The binding site on this bacterial hemerythrin-like domain-containing protein poses a problem of mixed chemistry. Nonpolar side chains such as Phe108, Leu109 and Met41 lie among the hydroxyls of Ser110 and Thr111 and the positive charges of Arg42 and Lys47. A binder must cover the oily surface while leaving the polar groups with partners or access to water.

The target sequence is: MRRNNLMPLLDWSDNYSVGVTEIDAHHRKLFRMLNKLHDAMRAGNAKILIGSIVEELFDYAKYHFQKEESLMEKIEYSELEEHREAHKKFIASVEEYKALADKGMEAFLSTGISSFLTEWLKSHIGVMDKKYQKDMNAAGIR

The starting binder, a two-helix protein of 66 residues, is: SSLERELERLERRQDELEDEMARLMDELSSGSGDAEKIKDEYQKLQDEGLEVLKEARKVADEIEAQ

Here is the predicted structure of the unmutated complex.
């Protein structure tokens, strides 16, 4: 048994797949960002790294949401506006974290961001996004 | 000031939460406990961390407004 193996609290599995290869790759990267945060917390480095982690999350989430919404728009997905609202709220939350980091509040961010991102990955990616798989695949998006 | 003392108290609480979360992550990796119970305890600490952040932001905004 490897003693100091860093087991992630929330790990990617095929159950999170939405059946669209490019989007699955984006989602995997979001899981890696959460695990990077947890590794930093475990090592006692969260205060030092949190600013860069939040900045990376902000940029990547915007990129990911633009692509995801574009695909939903292309297929006229019936729940597109619900997704846009959820994405808008996520970005606003990350903007607040980024602003707090810029103001010197790094000491307070790790546990709240961990909670926020864990819950979002489970509920949005693990439940809400899975609903579009059938529509995407029916339109030839894989 | 009283606001500064409140922020200091919140920072100490945040440090305590991070220490406990690190301990739970080590316990999970060792395989020595009930993994689901450990994950449940971790989730509770995550949620409390979100509340500490919300309070710290409010206090910091009040300090800035002085």
């Amino acid at each position: 048994m490897r003693r100091n193996n860093l087991m992630p609290l929330l790990d990617w599995s095929d159950n999170y797949s939405v059946g669209v290869t490019e989007i699955d790759a984006h989602h995997r990267k979001l899981f890696r960002m959460l695990n990077k945060l947890h590794d930093a917390m475990r090592a006692g480095n969260a205060k030092i790294l949190i600013g860069s982690i939040v900045e990376e999350l902000f940029d990547y989430a915007k990129y990911h949401f633009q692509k995801e919404e574009s695909l939903m728009e292309k297929i006229e997905y019936s729940e597109l506006e619900e997704h846009r609202e959820a994405h808008k709220k996520f970005i606003a939350s990350v903007e607040e974290y980024k602003a707090l980091a810029d103001k010197g509040m790094e000491a307070f961010l790790s546990t709240g961001i961990s909670s926020f991102l864990t819950e979002w990955l489970k509920s949005h990616i693990g439940v809400m996004d899975k609903k579009y798989q059938k529509d995407m695949n029916a339109a030839g998006i894989r | 000031s009283s606001l500064e003392r409140e922020l200091e108290r919140l920072e100490r609480r945040q440090d305590e939460l991070e220490d406990e979360m690190a301990r739970l992550m080590d316990e999970l990796s060792s395989g020595s406990g009930d993994a689901e119970k450990i994950k449940d305890e971790y989730q509770k600490l995550q949620d409390e961390g979100l509340e500490v952040l919300k309070e710290a932001r409010k206090v910091a905004d009040e300090i800035e407004a002085q």

Every structure here is a computed model, and every verdict on binding is a prediction drawn from such models. Substitutions are always in the binder, and each mutant is built on, and compared with, the running best.

The first mutant has glutamine in place of Gly49, a second-helix residue that only grazes the target's Thr111. Predicted affinity is lower. The glutamine hydrogen-bonds to the target's Tyr97 and meets Phe116, but the binder sits differently, suggesting that the original arrangement lacks room for it. The starting design stays.

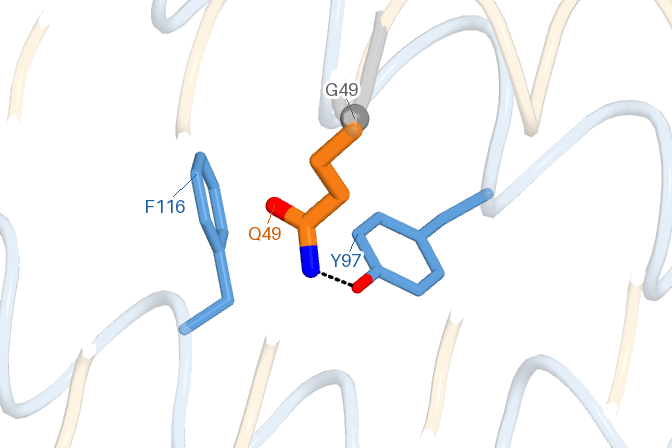
Glutamine in place of Gly49 near the target's Tyr97 and Phe116, with the old binder laid onto the new pose; close-ups show old side chains gray, new ones orange and target residues blue. The close-ups each come from a single predicted structure, whose polar contacts are dashed; the text counts only contacts that most of the models share.

Next door, threonine goes in place of Leu50, which rests against the target's Gly112. The modelled interface improves, and this mutant becomes the running best. Thr50 makes no lasting target contact, so the contacts do not explain the gain; a smaller, more polar residue may simply fit here more easily.

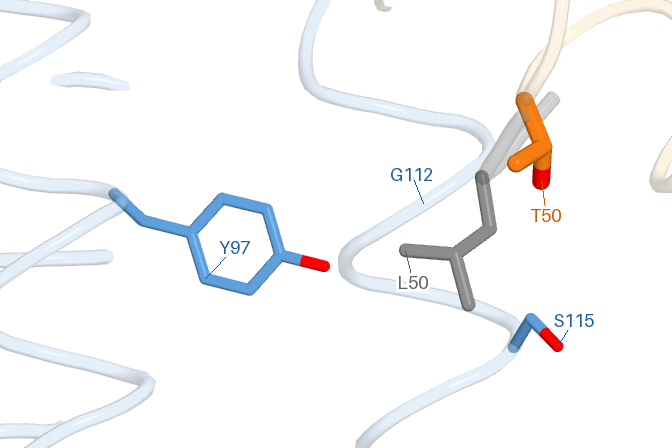
Threonine in place of Leu50, with the target's Tyr97, Gly112 and Ser115.

Glycine in place of Ala56 removes a methyl group that touches the target's Phe108. Predicted affinity falls, and alanine stays. Gly56 merely brushes the target's Met105. The likely costs are lost cover for the aromatic ring and a more flexible helix.

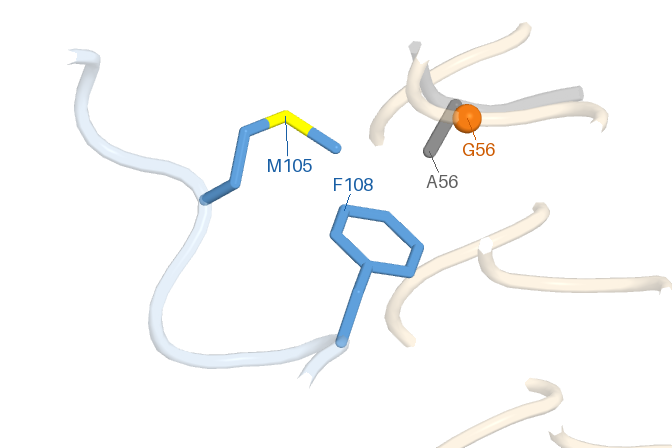
Glycine in place of Ala56, with the target's Met105 and Phe108.

Three substitutions come together: glycine in place of Ala22, phenylalanine in place of Asp26 and asparagine in place of Asp61. Ala22 lies against the target's Arg42, while the aspartates form salt bridges with Arg42 and Lys103, respectively. The modelled interface deteriorates. Both bridges vanish and Gly22 scarcely reaches Arg42; any of these losses could be responsible.

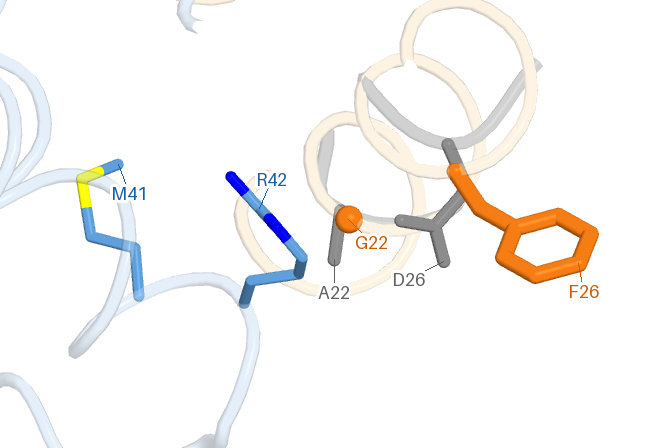
Glycine in place of Ala22 and phenylalanine in place of Asp26, with the target's Met41 and Arg42.

Tyrosine in place of Glu11 alters a first-helix residue that pairs with the target's Lys47 and lies along Ala107 and Phe108. Predicted affinity is lower. Tyrosine keeps both nonpolar contacts but cannot form the salt bridge, which suggests that the charge is useful.

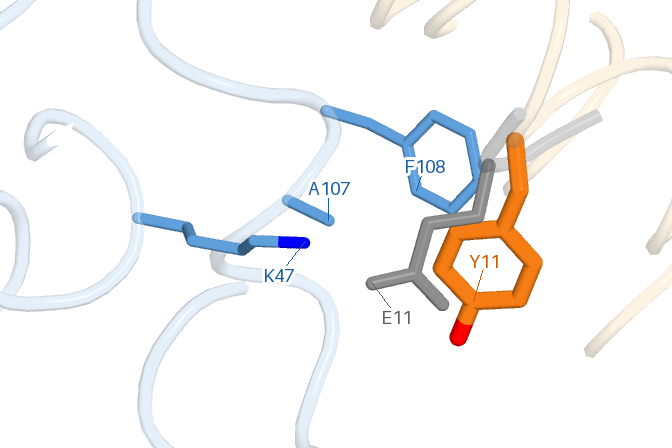
Tyrosine in place of Glu11, with the target's Lys47, Ala107 and Phe108.

Proline in place of the same Glu11 comes with glutamate in place of Asp15, which has no steady partner, and methionine in place of Glu18, which hydrogen-bonds to the target's Ser110. The modelled interface deteriorates sharply, leaving no reliable binding geometry. Helix-breaking proline is a natural suspect, although the loss of two carboxylates may also matter.

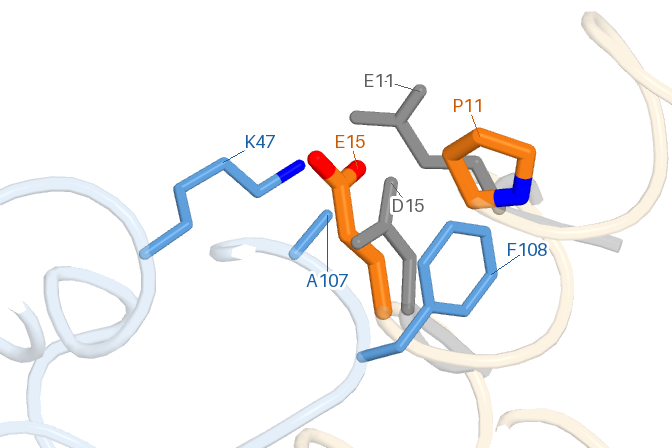
Proline in place of Glu11 and glutamate in place of Asp15, laid onto the earlier pose beside the target's Lys47, Ala107 and Phe108.

Another mutant combines tyrosine in place of Gln14, which touches the target's Phe108, with glutamate in place of Arg57, which bridges to Glu96 and contacts Leu100. Predicted affinity is far lower, and the model cannot place the binder with confidence. Charge reversal beside the target's Glu96 could be repulsive, but this pair alone cannot settle either substitution's part.

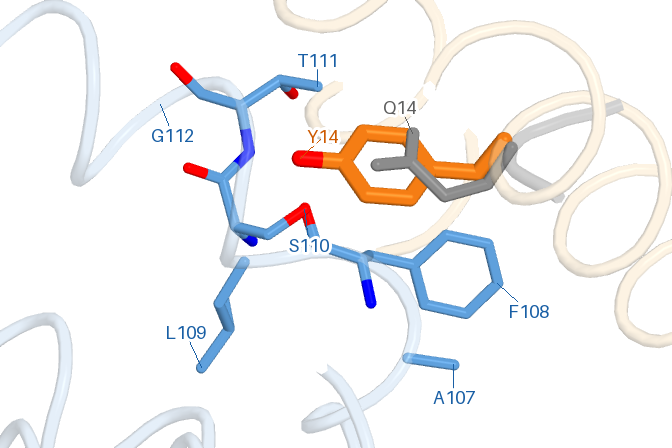
Tyrosine in place of Gln14, laid onto the earlier pose beside target residues Ala107 through Gly112.

On the second helix, lysine goes in place of Leu53, and tyrosines in place of Arg57 and Glu64. Leu53 covers the target's Phe108 and Leu109, Arg57 meets Glu96 and Leu100, and Glu64 pairs with Lys103. Predicted affinity drops steeply, with no dependable pose. Burying lysine's charge in a nonpolar patch is one plausible cause.

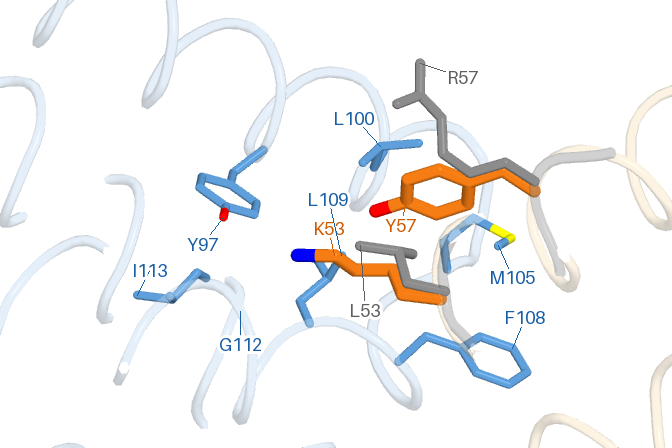
Lysine in place of Leu53 and tyrosine in place of Arg57, laid onto the earlier pose near the target's Leu100, Phe108 and Leu109.

Tyrosine in place of Glu64, the partner of the target's Lys103, is now paired with tyrosine in place of the unengaged Asp15. Predicted affinity is essentially unchanged, and neither is kept. Neither ring holds a target contact. The bridge therefore seems dispensable, pointing to positions 53 and 57 in the preceding mutant.

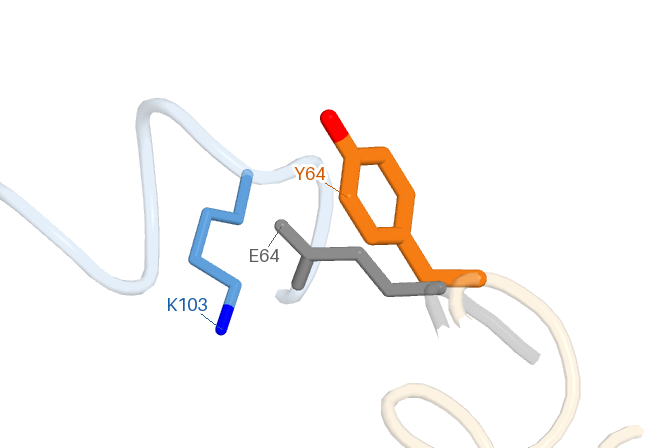
Tyrosine in place of Glu64, with the target's Lys103.

Arginine in place of Leu7, which contacts the target's Phe108, accompanies tyrosine in place of Lys39, which has no steady partner. Predicted affinity is higher, and both pass into the running best. Arg7 still lies against Phe108 and adds a hydrogen bond to the backbone of the target's Gly104, while Tyr39 reaches the target's Leu6. Either addition, or both, could account for the gain.

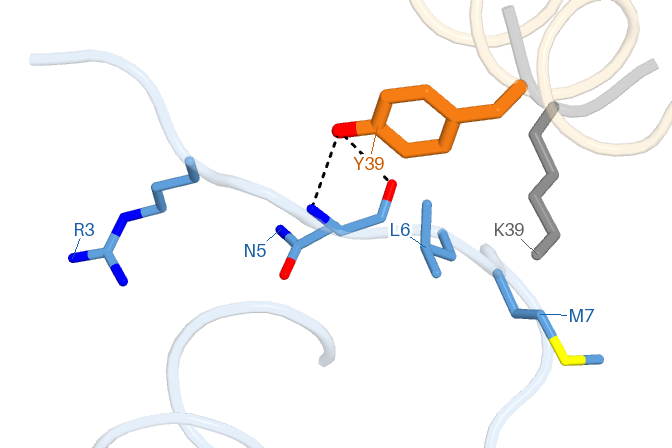
Tyrosine in place of Lys39, with the target's Arg3, Asn5, Leu6 and Met7.

The next mutant has isoleucines in place of Leu28 and Leu53, and aspartate in place of Arg57. The old residues touch the target's Pro8, its Phe108 and Leu109, and its Leu100, respectively. The modelled interface deteriorates greatly, and no trustworthy pose emerges. Isoleucine branches closer to the backbone than leucine and aspartate lacks arginine's reach, so several fits may suffer at once.

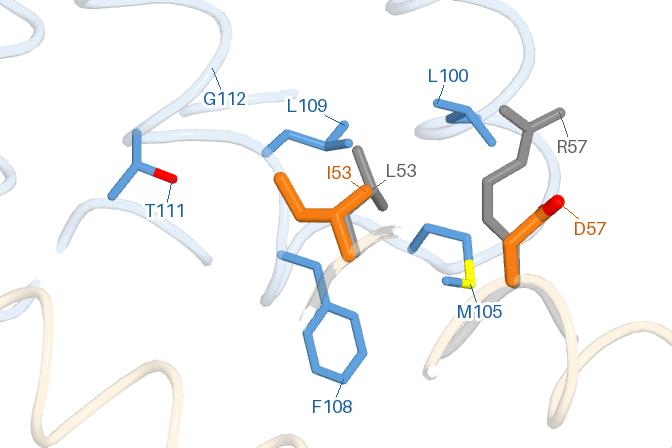
Isoleucine in place of Leu53 and aspartate in place of Arg57, laid onto the earlier pose near the target's Leu100, Phe108 and Leu109.

Glutamate in place of Met21 changes a side chain lying against the target's Thr111. Predicted affinity is much lower. Yet Glu21 touches the target's Met41 and Thr111, and both it and the binder's Gln14 now hydrogen-bond to Thr111. Added contacts can mislead: stripping water from a carboxylate with no countercharge probably costs more than they repay.

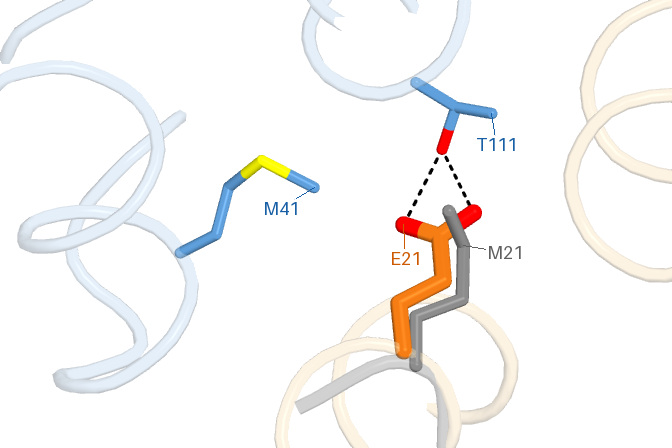
Glutamate in place of Met21, with the target's Met41 and Thr111.

Lysine in place of Arg7 is combined with threonine in place of Glu11. Both old residues touch the target's Phe108; Arg7 also bonds to Gly104, and Glu11 meets Ala107. The modelled interface deteriorates markedly. Lys7 loses the bond and only skims Phe108, while Thr11 retains Phe108 alone. Despite some gains elsewhere, contacts with the target's Pro8 and Leu9 also disappear, hinting that the effect spreads along the binder.

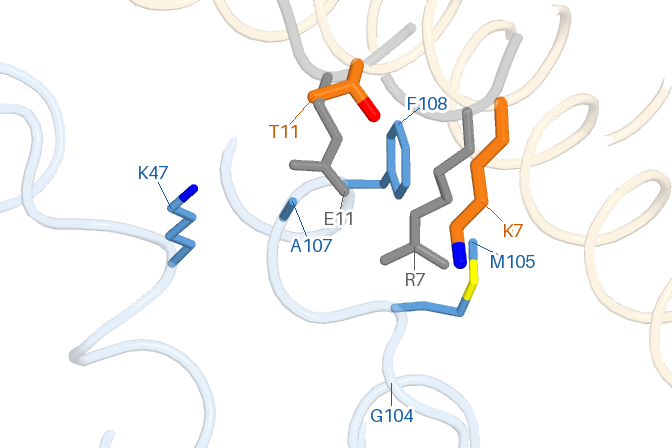
Lysine in place of Arg7 and threonine in place of Glu11, with the target's Lys47, Gly104, Ala107 and Phe108.

Asparagine in place of Leu10, aspartate in place of Tyr39 and isoleucine in place of Leu53 follow. Both leucines flank the target's Phe108, Leu53 also meets Leu109, and Tyr39 touches Leu6. Predicted affinity is far lower, and the binder's placement becomes uncertain. Two substitutions make nonpolar contact points polar, a likely but unisolated cause.

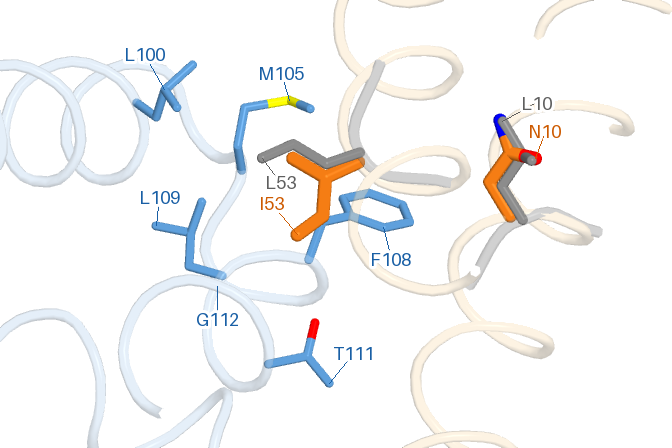
Asparagine in place of Leu10 and isoleucine in place of Leu53, laid onto the earlier pose near the target's Met105, Phe108 and Leu109.

Leucine in place of Gln14, beside the target's Phe108, comes with aspartate in place of Glu18, the partner of Ser110. The modelled interface deteriorates severely, with no credible docking arrangement. Leucine's side chain cannot hydrogen-bond and aspartate may be too short to reach the serine, so either could contribute.

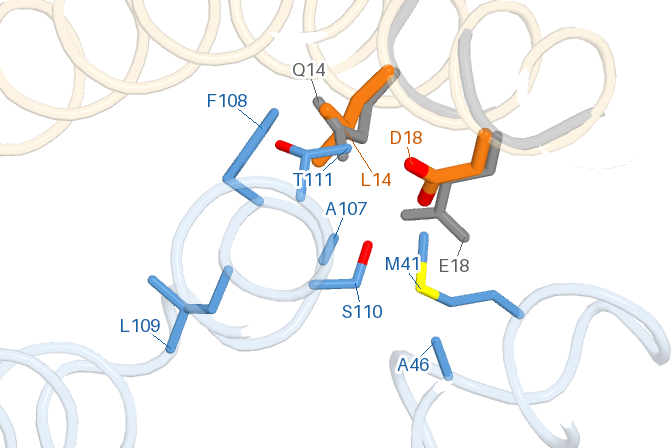
Leucine in place of Gln14 and aspartate in place of Glu18, laid onto the earlier pose near the target's Phe108, Ser110 and Thr111.

Alanine in place of Ser32 alters a loop residue with no steady target contact. Predicted affinity stays about level, and serine remains. Alanine is equally unengaged, as expected away from the interface, and small contact shifts elsewhere have no evident net effect.

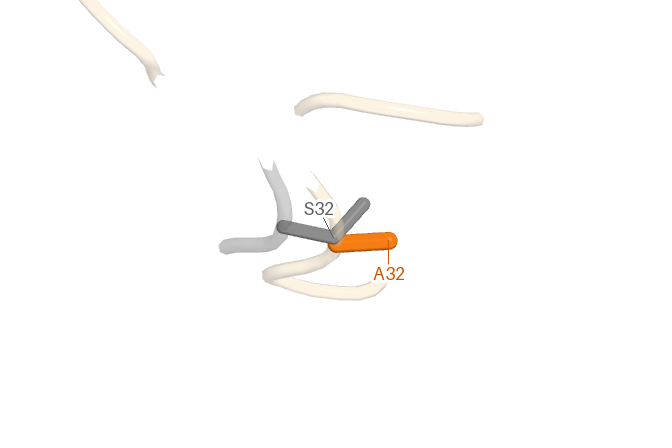
Alanine in place of Ser32, with no target residue close enough to draw.

Phenylalanine in place of Ala22, isoleucine in place of Arg57 and arginine in place of Asp61 alter contacts with the target's Arg42, Leu100 and Lys103, respectively. Predicted affinity plunges, and no convincing pose remains. Arg61 may repel Lys103, and the rigid ring may crowd Arg42. Every mutant lacking Arg57 has fared very poorly, though always with other substitutions present.

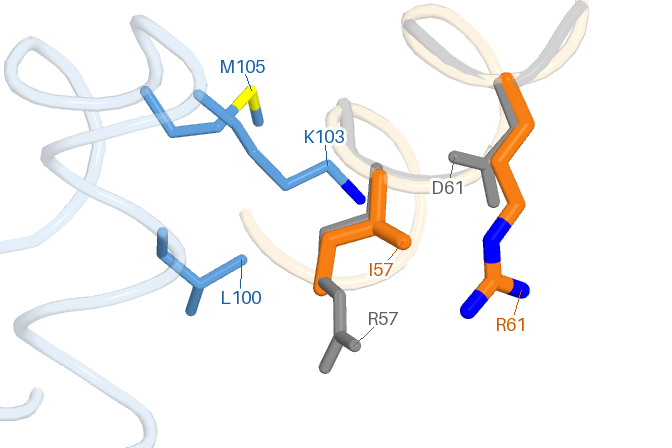
Isoleucine in place of Arg57 and arginine in place of Asp61, laid onto the earlier pose beside the target's Leu100, Lys103 and Met105.

Histidine in place of Glu18 and glycine in place of Ser29 change residues that hydrogen-bond to the target's Ser110 and Arg42, respectively. The modelled interface deteriorates greatly. His18 keeps the serine bond and adds contact with the target's Met41, while Gly29 loses its partner. These contacts hardly explain so large a drop; the missing charge or a looser helix may matter.

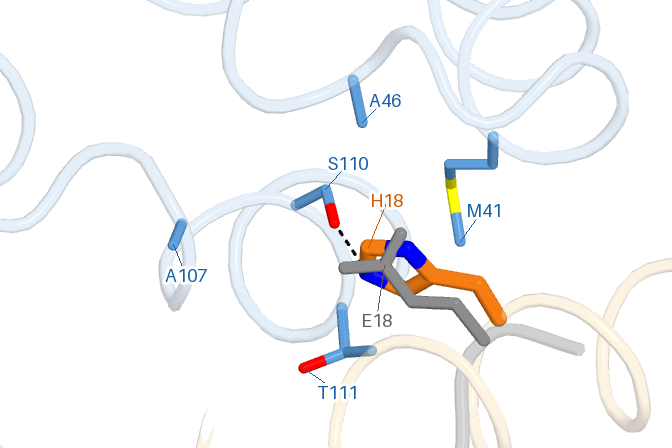
Histidine in place of Glu18, with the target's Met41, Ser110 and Thr111.

Tyrosine in place of Gln14 returns, now with methionine in place of Ala22 and tyrosine in place of Met25. Gln14 touches the target's Phe108, Ala22 its Arg42, and Met25 its Leu9, His38, Met41 and Arg42. Predicted affinity is higher, and all three are kept. Tyr14 lies across the target's Ala107, Phe108 and Thr111, hydrogen-bonding to the backbone at 108, 110 and 111 and to the Thr111 side chain. Met22 spans the target's His38, Met41 and Arg42, while Tyr25 contacts Pro8, Leu9 and His38 and bonds to the Pro8 backbone.

Elsewhere, the binder's Glu11 regains its bridge to Lys47, and Leu53 and Arg57 reach the target's Met105, although Ser29 and Asp61 lose their partners. Broader packing joined to backbone hydrogen bonds probably underlies the gain, but no single substitution can be credited. Since Tyr14 is accommodated here, its earlier setback more likely arose from the accompanying Glu57.

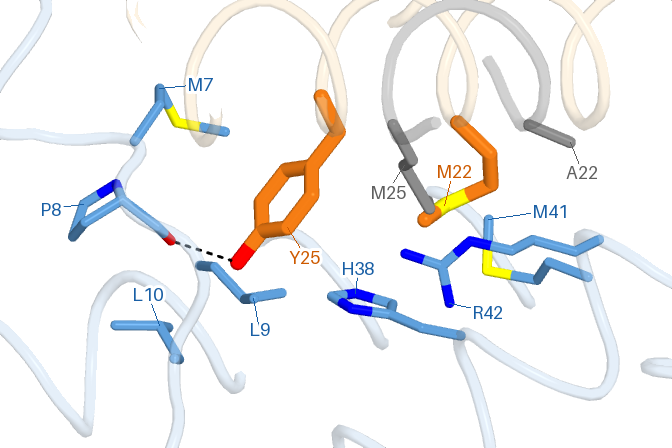
Methionine in place of Ala22 and tyrosine in place of Met25, with the target's Pro8, Leu9, His38, Met41 and Arg42.

This mutant is the overall best, with a confidently modelled interface and far higher predicted affinity than the starting design. It carries Arg7, Tyr14, Met22, Tyr25, Tyr39 and Thr50.

Its sequence is: SSLERERERLERRYDELEDEMMRLYDELSSGSGDAEKIYDEYQKLQDEGTEVLKEARKVADEIEAQ

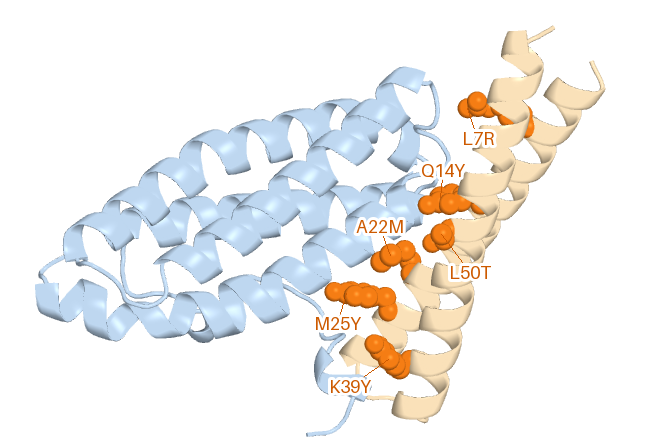
The final complex, with the target pale blue, the binder pale orange and side chains that differ from the start as orange spheres.

The predictions favor a binder that surrounds the target's Phe108 with nonpolar surface from Leu10, Val52, Leu53 and Ala56, helped by Glu11 and Tyr14. They favor uncharged methionines at binder positions 21 and 22, against the target's Thr111 and Met41, and tyrosines at 25 and 39 along the target's N-terminal stretch. The preferred polar groups have definite partners: binder Arg7, Tyr14 and Tyr25 bond to target backbone, while Glu11, Glu18 and Asp26 meet Lys47, Ser110 and Arg42. Arg57 appears worth keeping for its long reach to the target's Leu100 and Met105, though, like many of these preferences, this rests on combined substitutions.

Single substitutions give the clearest guidance. They favor threonine over leucine at binder position 50, and warn against glutamine's bulk at 49, glycine at 56, trading the charge at 11 for tyrosine, and placing a carboxylate at 21, even when the model shows new hydrogen bonds.